Substitutions in a minibinder against a PaaI family thioesterase

The target was a PaaI family thioesterase with this sequence: MNSGVNEKLFVLIRDSISKTPFYNLLGLTLNELGPGFAEIGIVTRPEHTNPLGLIHGGVYMAMADAAMGNAVRSLGVKAVTVECSTSLIAASGLNEKMVAQGKVLKAGKSLFFVEASLFCGDKLIAHSKGTFYKAGDIDI

The starting minibinder had this sequence: SEEEAEEEELLDMAEDLIEFAEENGEVNPAAAKMLVRRMIEFSSDDSEAAEKFQEAYESDEITLETLREIHEIFERVVAKRRAARGQ

Folding the sequences together gives this model.
């Protein structure tokens, strides 16, 4: 769903996400893109589990990075992760829908400060903060 | 030029970090280290400036006060280079 991004930019970002091998490996999808906002979704599968049978912490981190990075890209910016810090708050189970909501807190000239909140239903399961570097403008 | 683009980028990064830290009360450590390392590399022909940046880079923590100091020093580095180019 496009919530206020230029249509050409929205299509470009949506298509790039659908073609990213790492996102396809995990099963990440773009649910929504708005100015400075991105929601990434997943349906958890056995391939996402750690040795304890819980959802691997790396899945939460990958979702947070994808949500924050695409929130920056929604502003027309090629984004490179400088730092991403994720707090894992609660476990999630198999065959559940998880979402990561990325929001740009501050759009600098070269640095973008971003946060992500991850949910299973209404339950907050992780929170992340990140800093992204502007590598250039997205051509549309 | 490539040099002028890097000057503007490093000044912008310093300003972004300072502004965010003023609003939020802390400096992002990874971003600050990245900035200072690039300032060292850029300032290799100004030994006094490079020494100050190296001191900041080697410190346990780059504080907002230190960020402001290195930003001011880097502004002077850029000003000298612009003057040498007739700008």
């Amino acid at each position: 769903m496009n919530s206020g991004v230029n249509e050409k930019l929205f299509v470009l970002i949506r298509d790039s996400i659908s073609k990213t091998p790492f996102y396809n490996l995990l099963g990440l999808t773009l649910n929504e893109l708005g100015p400075g906002f991105a929601e990434i979704g997943i349906v958890t599968r056995p391939e996402h589990t750690n040795p304890l049978g819980l959802i691997h912490g790396g899945v939460y981190m990958a979702m947070a990075d994808a949500a924050m990075g695409n929130a920056v890209r929604s502003l027309g910016v090629k984004a490179v992760t400088v730092e991403c810090s994720t707090s894992l708050i609660a476990a999630s189970g198999l065959n559940e829908k998880m979402v990561a909501q990325g929001k740009v807190l501050k759009a600098g000239k070269s640095l973008f400060f971003v946060e992500a909140s991850l949910f299973c239903g209404d339950k907050l399961i992780a929170h992340s903060k990140g800093t992204f570097y502007k590598a250039g403008d997205i051509d549309i | 030029s490539e040099e002028e683009a890097e000057e503007e980028e490093l000044l912008d990064m310093a300003e972004d970090l300072i502004e965010f830290a003023e609003e939020n009360g802390e400096v992002n450590p990874a971003a600050a280290k990245m900035l200072v390392r690039r300032m060292i590399e850029f300032s290799s022909d100004d030994s006094e400036a490079a020494e100050k940046f190296q001191e900041a880079y080697e410190s346990d923590e780059i504080t907002l006060e230190t960020l402001r100091e290195i930003h001011e020093i880097f502004e002077r580095v850029v000003a000298k280079r612009r003057a040498a180019r007739g700008q």

None of these binders was made or assayed, and all structures and effects on binding are computed predictions.

Introducing Phe20Val into the binder greatly decreased its predicted affinity for the target. In the starting design, Phe20 projected from helix 1 and lay against Lys106 and Phe113, both in strands of the target. With valine, the binder could not be placed reliably on the target. The short, branched side chain probably failed to cover the surface that the aromatic ring had occupied.

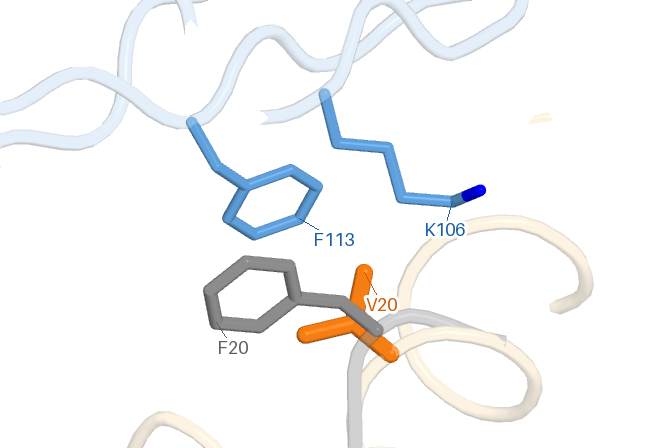
Phe20Val is shown with target Lys106 and Phe113, with the old side chain in gray, the new one in orange and the target's residues in blue. Here and below, any dashes link polar atoms that lie close in one sampled model; the discussion ignores those that don't recur across predictions.

With Asp16Glu, the starting binder was predicted to hold the target more loosely. Asp16, in helix 1, had rested against target Gly108 and Leu111 and formed hydrogen bonds to the backbone of target Lys109, Ser110 and Leu111. The glutamate design gave no dependable model of the complex. Since the charge was preserved, the extra methylene group may have carried the carboxylate beyond the reach of those backbone groups.

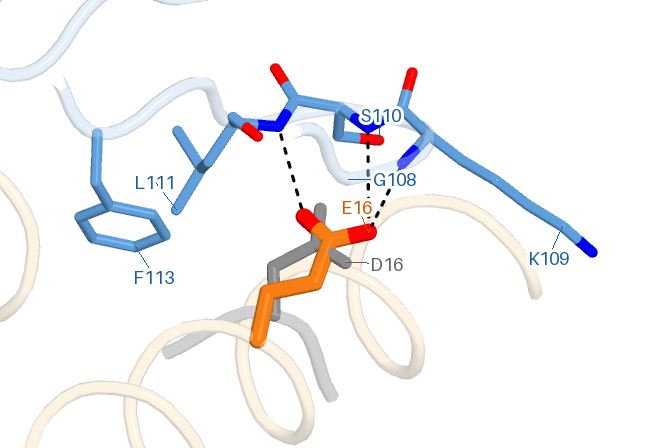
Asp16Glu is shown with target Gly108, Lys109, Ser110, Leu111 and Phe113.

Phe20Trp, when placed in the starting design, appeared favorable to predicted binding. Tryptophan retained the contacts with target Lys106 and Phe113 and also reached target Leu105. Its larger ring system presumably buried more of this mostly nonpolar patch, to which lysine can contribute its hydrocarbon stem. This became the best design so far, and Trp20 was carried forward.

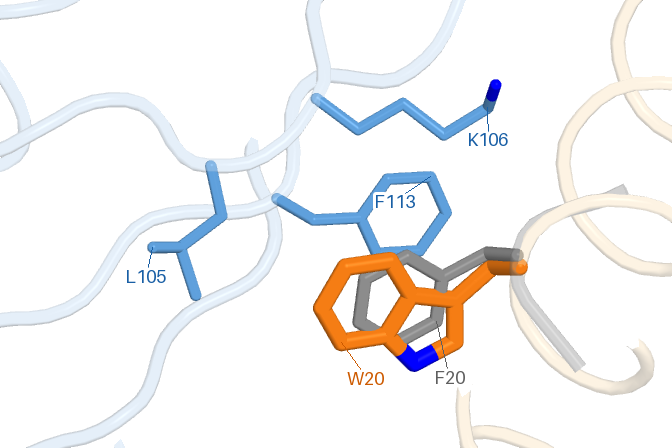
Phe20Trp is shown with target Leu105, Lys106 and Phe113.

Introducing Glu9Asp into the Trp20 binder increased its predicted affinity. Glu9, in helix 1, had lain against target Tyr133 and formed a hydrogen bond with it. Aspartate preserved these interactions and added a hydrogen bond to Ser110 in the target's loop, suggesting that the shorter side chain placed its carboxylate better between the hydroxyl groups. Asp9 joined Trp20 in the best design so far.

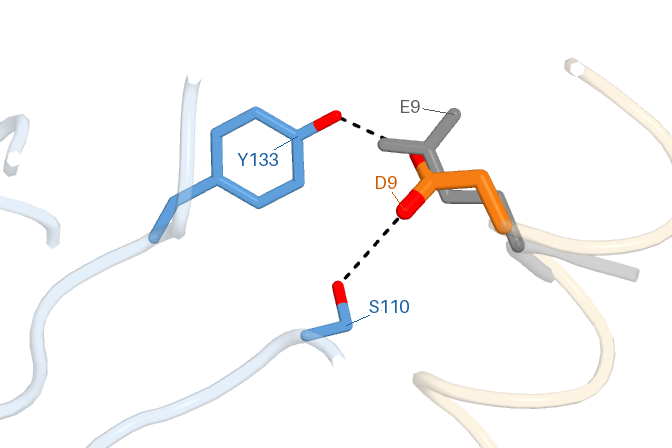
Glu9Asp is shown with target Ser110 and Tyr133.

With Asp12Leu added, the binder was predicted to bind more loosely than the best design so far. Asp12, in helix 1, had rested against target Lys109, and leucine did the same. The contacts therefore did not explain the loss, and aspartate was retained.

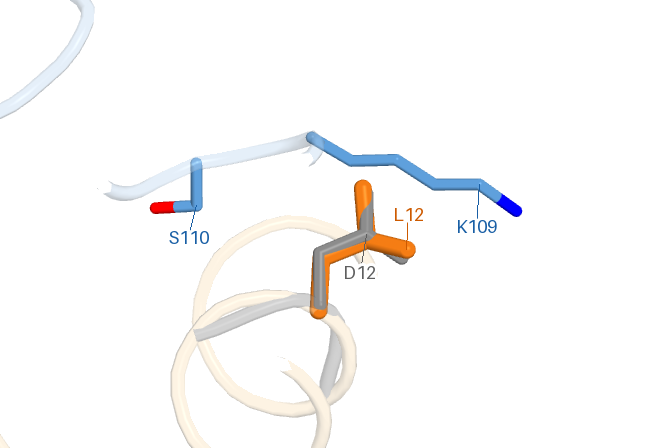
Asp12Leu is shown with target Lys109 and Ser110.

Glu15Arg, placed in the best design so far, seemed inconsequential for predicted binding. Glu15, in helix 1, had formed a salt bridge with target Lys109, whereas arginine found no lasting partner on the target. The bridge apparently contributed little, as is common when water competes for charged groups. The substitution was not kept.

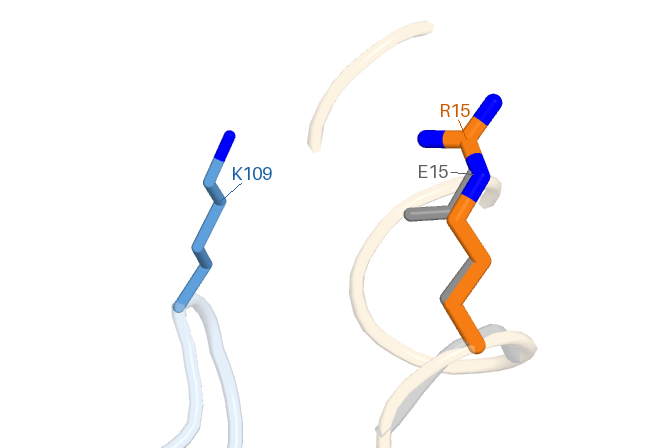
Glu15Arg is shown with target Lys109.

Introducing Asn28Pro greatly increased the binder's predicted affinity. Asn28, in the loop before helix 2, had formed hydrogen bonds with target Glu83 and Thr131. Proline gave these up and settled against target Phe113. Other contacts appeared as well: binder Asp16 met target Phe113, binder Glu26 formed a salt bridge with target Lys129, and binder Pro29 lay against target Glu83. Proline offers a nonpolar ring and restricts the backbone, so it may have both suited the aromatic surface and held the loop in a shape that brought its neighbors into contact. The best design so far now carried Asp9, Trp20 and Pro28.

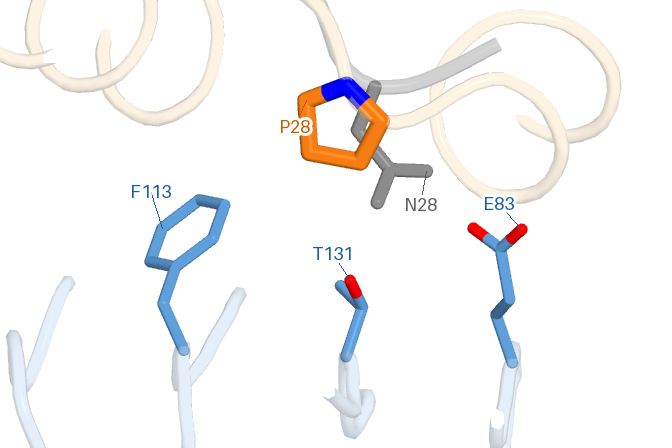
Asn28Pro is shown with target Glu83, Phe113 and Thr131.

With Asp9Tyr, this binder was predicted to hold the target more loosely. Tyrosine lay against target Ser110, formed a hydrogen bond to it through the binder's backbone, and made another to the backbone of target Lys134. However, the contacts of Asp9 with target Tyr133 disappeared, and binder Met13 and Arg38 also lost touch with that residue. The bulky ring seems to have cost more around target Tyr133 than it gained nearby.

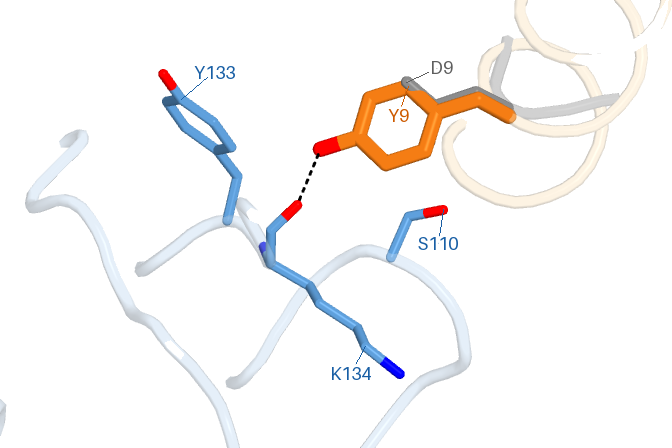
Asp9Tyr is shown with target Ser110, Tyr133 and Lys134.

Ala31Leu, placed in the best design so far, appeared strongly unfavorable to predicted binding. Ala31, in helix 2, had sat against target Thr131, and leucine extended further to target Leu111 and Phe113. Meanwhile, binder Asp16 and Pro28 lost contact with target Phe113, and binder Leu17 with target Leu111. The larger side chain probably acted as a wedge in an already filled space, making its own contacts at the expense of its neighbors.

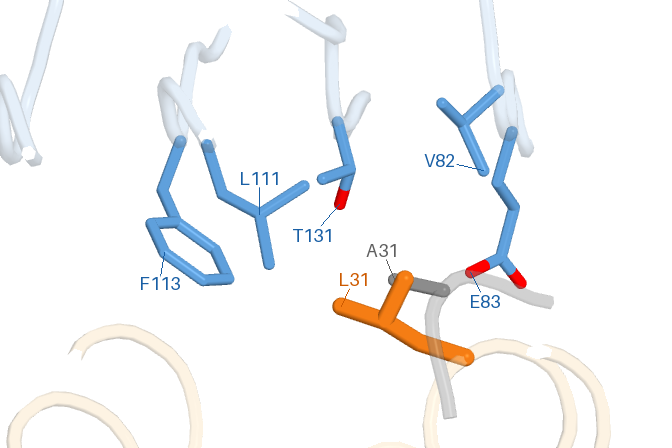
Ala31Leu is shown with target Val82, Glu83, Leu111, Phe113 and Thr131.

Introducing Arg38Lys left the predicted affinity essentially unchanged. Arg38, in helix 2 of the binder, had formed a hydrogen bond with target Tyr133, while lysine simply rested against that residue. Either the new contact compensated for the old one or neither mattered much. Arginine was retained.

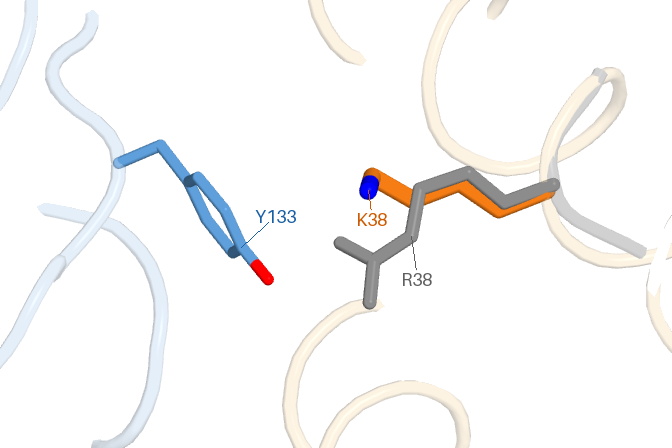
Arg38Lys is shown with target Tyr133.

With Leu17Lys, the binder was predicted to bind far more loosely. Leu17, in helix 1, had nestled against target Leu111 and Phe113, and the lysine design yielded no trustworthy arrangement of the complex. A likely reason was the cost of stripping water from a charged amino group to place it against hydrophobic side chains.

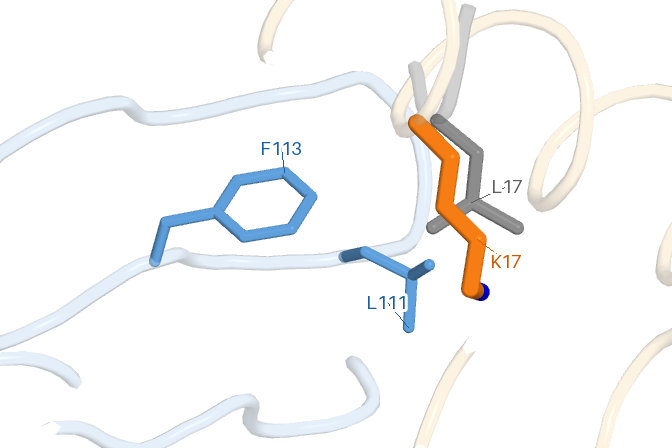
Leu17Lys is shown with target Leu111 and Phe113.

Pro29Gln seemed to make little difference to the predicted binding of the best design so far. Pro29, at the start of helix 2, had lain against target Glu83, which glutamine only grazed. This suggested that neither close contact nor a rigid ring was essential here. The substitution was not carried forward.

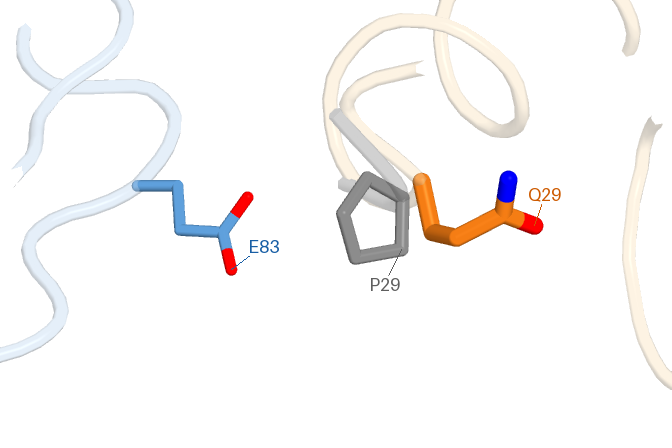
Pro29Gln is shown with target Glu83.

Introducing Trp20Lys sharply decreased the predicted affinity. Lysine still touched target Phe113 but no longer met target Leu105 or Lys106. Binder Glu23 came to rest against target Lys106, yet in helix 2, Ala31 lost target Thr131, and Met34 and Arg38 lost target Tyr133. Taken with the valine and phenylalanine designs, this implied that a broad aromatic face at position 20 helped to seat the whole binder.

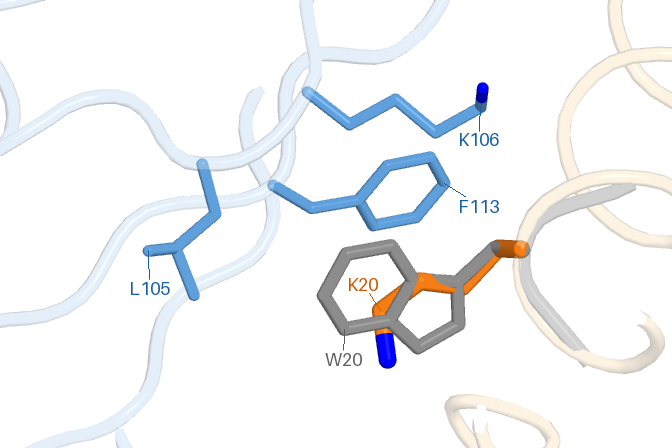
Trp20Lys is shown with target Leu105, Lys106 and Phe113.

With Asp16Asn, the binder was predicted to hold the target less tightly. Asparagine stayed against target Gly108, Leu111 and Phe113 and kept the hydrogen bonds to the backbone of target Ser110 and Leu111, but lost the one to the backbone of target Lys109. Although similar in size to aspartate, it is neutral and replaces an acceptor oxygen with a donor group, which probably matched the target's backbone NH groups less well.

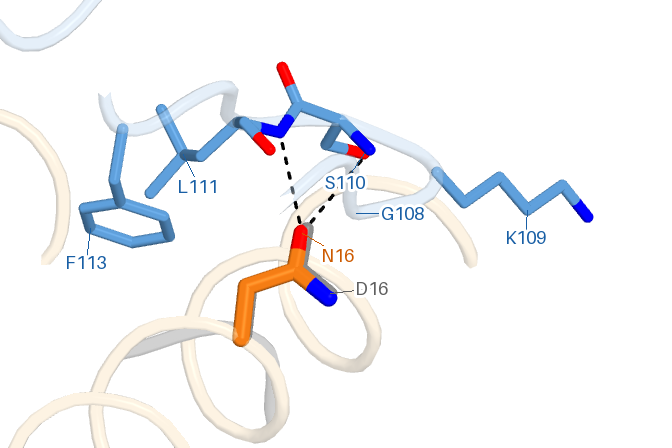
Asp16Asn is shown with target Gly108, Lys109, Ser110, Leu111 and Phe113.

Pro29Lys, placed in the best design so far, appeared inconsequential for predicted binding. Where proline had rested against target Glu83, lysine made only a glancing contact and formed no salt bridge despite the opposite charges. As with glutamine, the position seemed tolerant, and proline stayed.

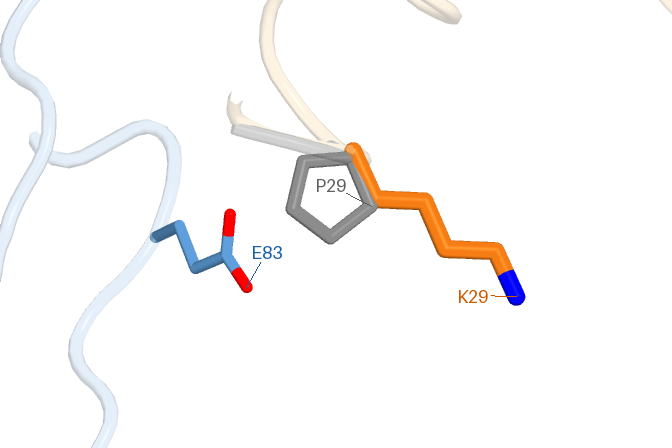
Pro29Lys is shown with target Glu83.

Introducing Arg38Trp left the binder's predicted affinity about where it had been. Tryptophan lay against target Tyr133 in place of the arginine hydrogen bond. Arginine, lysine and tryptophan had thus fared alike, suggesting that this part of helix 2 had little preference between a positive charge and an aromatic ring. The substitution was not kept.

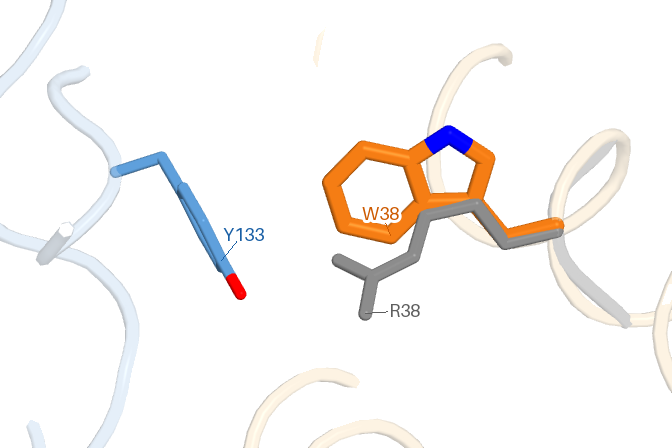
Arg38Trp is shown with target Tyr133.

With Ala30Trp, the binder was predicted to bind more loosely. Ala30, in helix 2, had fitted against target Val82 and Glu83, with a hydrogen bond from its own backbone to the latter. Tryptophan preserved the interactions with target Glu83 but lost target Val82. The large ring may have been unable to fit where the methyl group had sat.

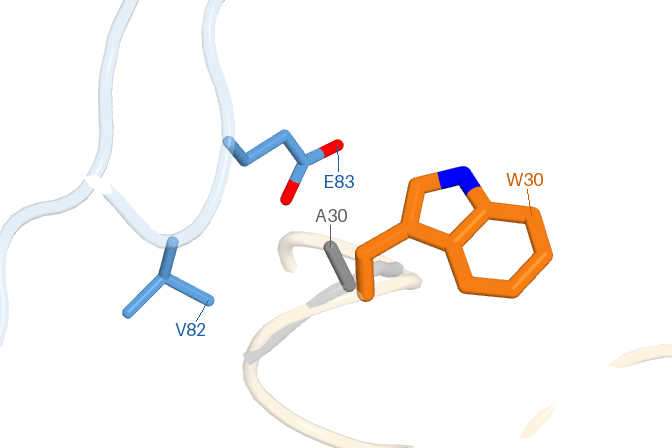
Ala30Trp is shown with target Val82 and Glu83.

Asp16Tyr, when placed in the best design so far, appeared highly unfavorable to predicted binding. Tyrosine lay against target Lys106 and Phe113 and made none of aspartate's hydrogen bonds to the target backbone. The binder shifted on the target, and its Asp9 left target Ser110 and Tyr133 for Gly108 and Lys109. The ring was probably too large for the site beside the target's loop and could not replace the carboxylate as an anchor.

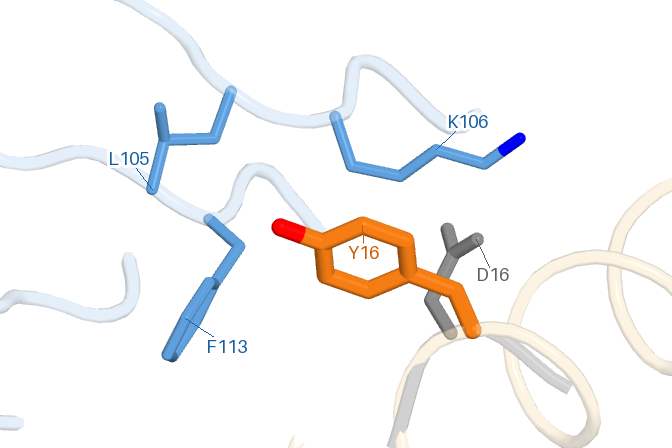
Asp16Tyr is shown with target Leu105, Lys106 and Phe113, with the old binder laid onto the new pose.

Introducing Asp12Tyr left the predicted affinity about the same. Tyrosine rested against target Lys109, as aspartate had, and was not carried forward. A negative charge thus seemed unnecessary at binder position 12, although the contacts did not reveal why tyrosine was tolerated when leucine, in an earlier background, had not been.

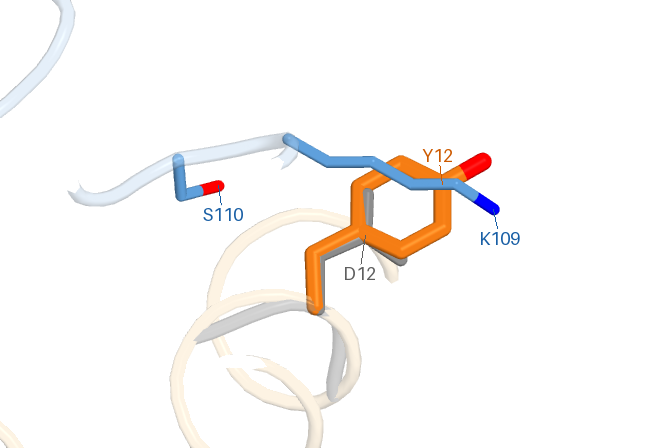
Asp12Tyr is shown with target Lys109 and Ser110.

The best design of the series carried Glu9Asp/Phe20Trp/Asn28Pro. It ranked far above the starting design in predicted binding, and its interface was modelled with confidence.

Its sequence was: SEEEAEEEDLLDMAEDLIEWAEENGEVPPAAAKMLVRRMIEFSSDDSEAAEKFQEAYESDEITLETLREIHEIFERVVAKRRAARGQ

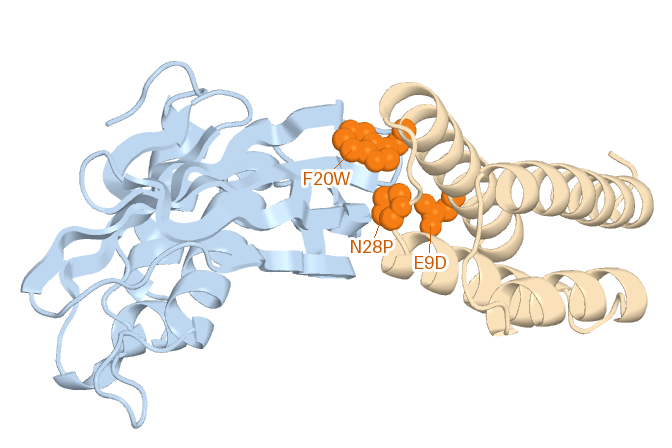
The final complex is shown with the target in pale blue, the binder in pale orange and the side chains that differ from the start as orange spheres.

Against this target, the predictions favored nonpolar cover for the strand surface around Leu105, Leu111 and Phe113. In the binder, that meant a large aromatic residue at position 20, with tryptophan preferred to phenylalanine, a hydrophobic residue such as leucine at 17, and proline at 28. They also favored short carboxylates beside the target's loop, with binder Asp16 bonded to the backbone of target Lys109 through Leu111, and binder Asp9 linking target Ser110 and Tyr133. At binder positions 30 and 31, where helix 2 met target Val82, Glu83 and Thr131, alanine was preferred to the larger residues tried.

The predictions disfavored lysine at binder position 17 or 20, valine at 20, a longer or neutral side chain at 16, tyrosine at 9 and leucine at 12. Positions 15, 29 and 38 tolerated the substitutions tried but gained nothing from them. Added bulk was favored where it extended an existing contact, as at position 20, and disfavored where it displaced the contacts of neighboring residues, as at position 31.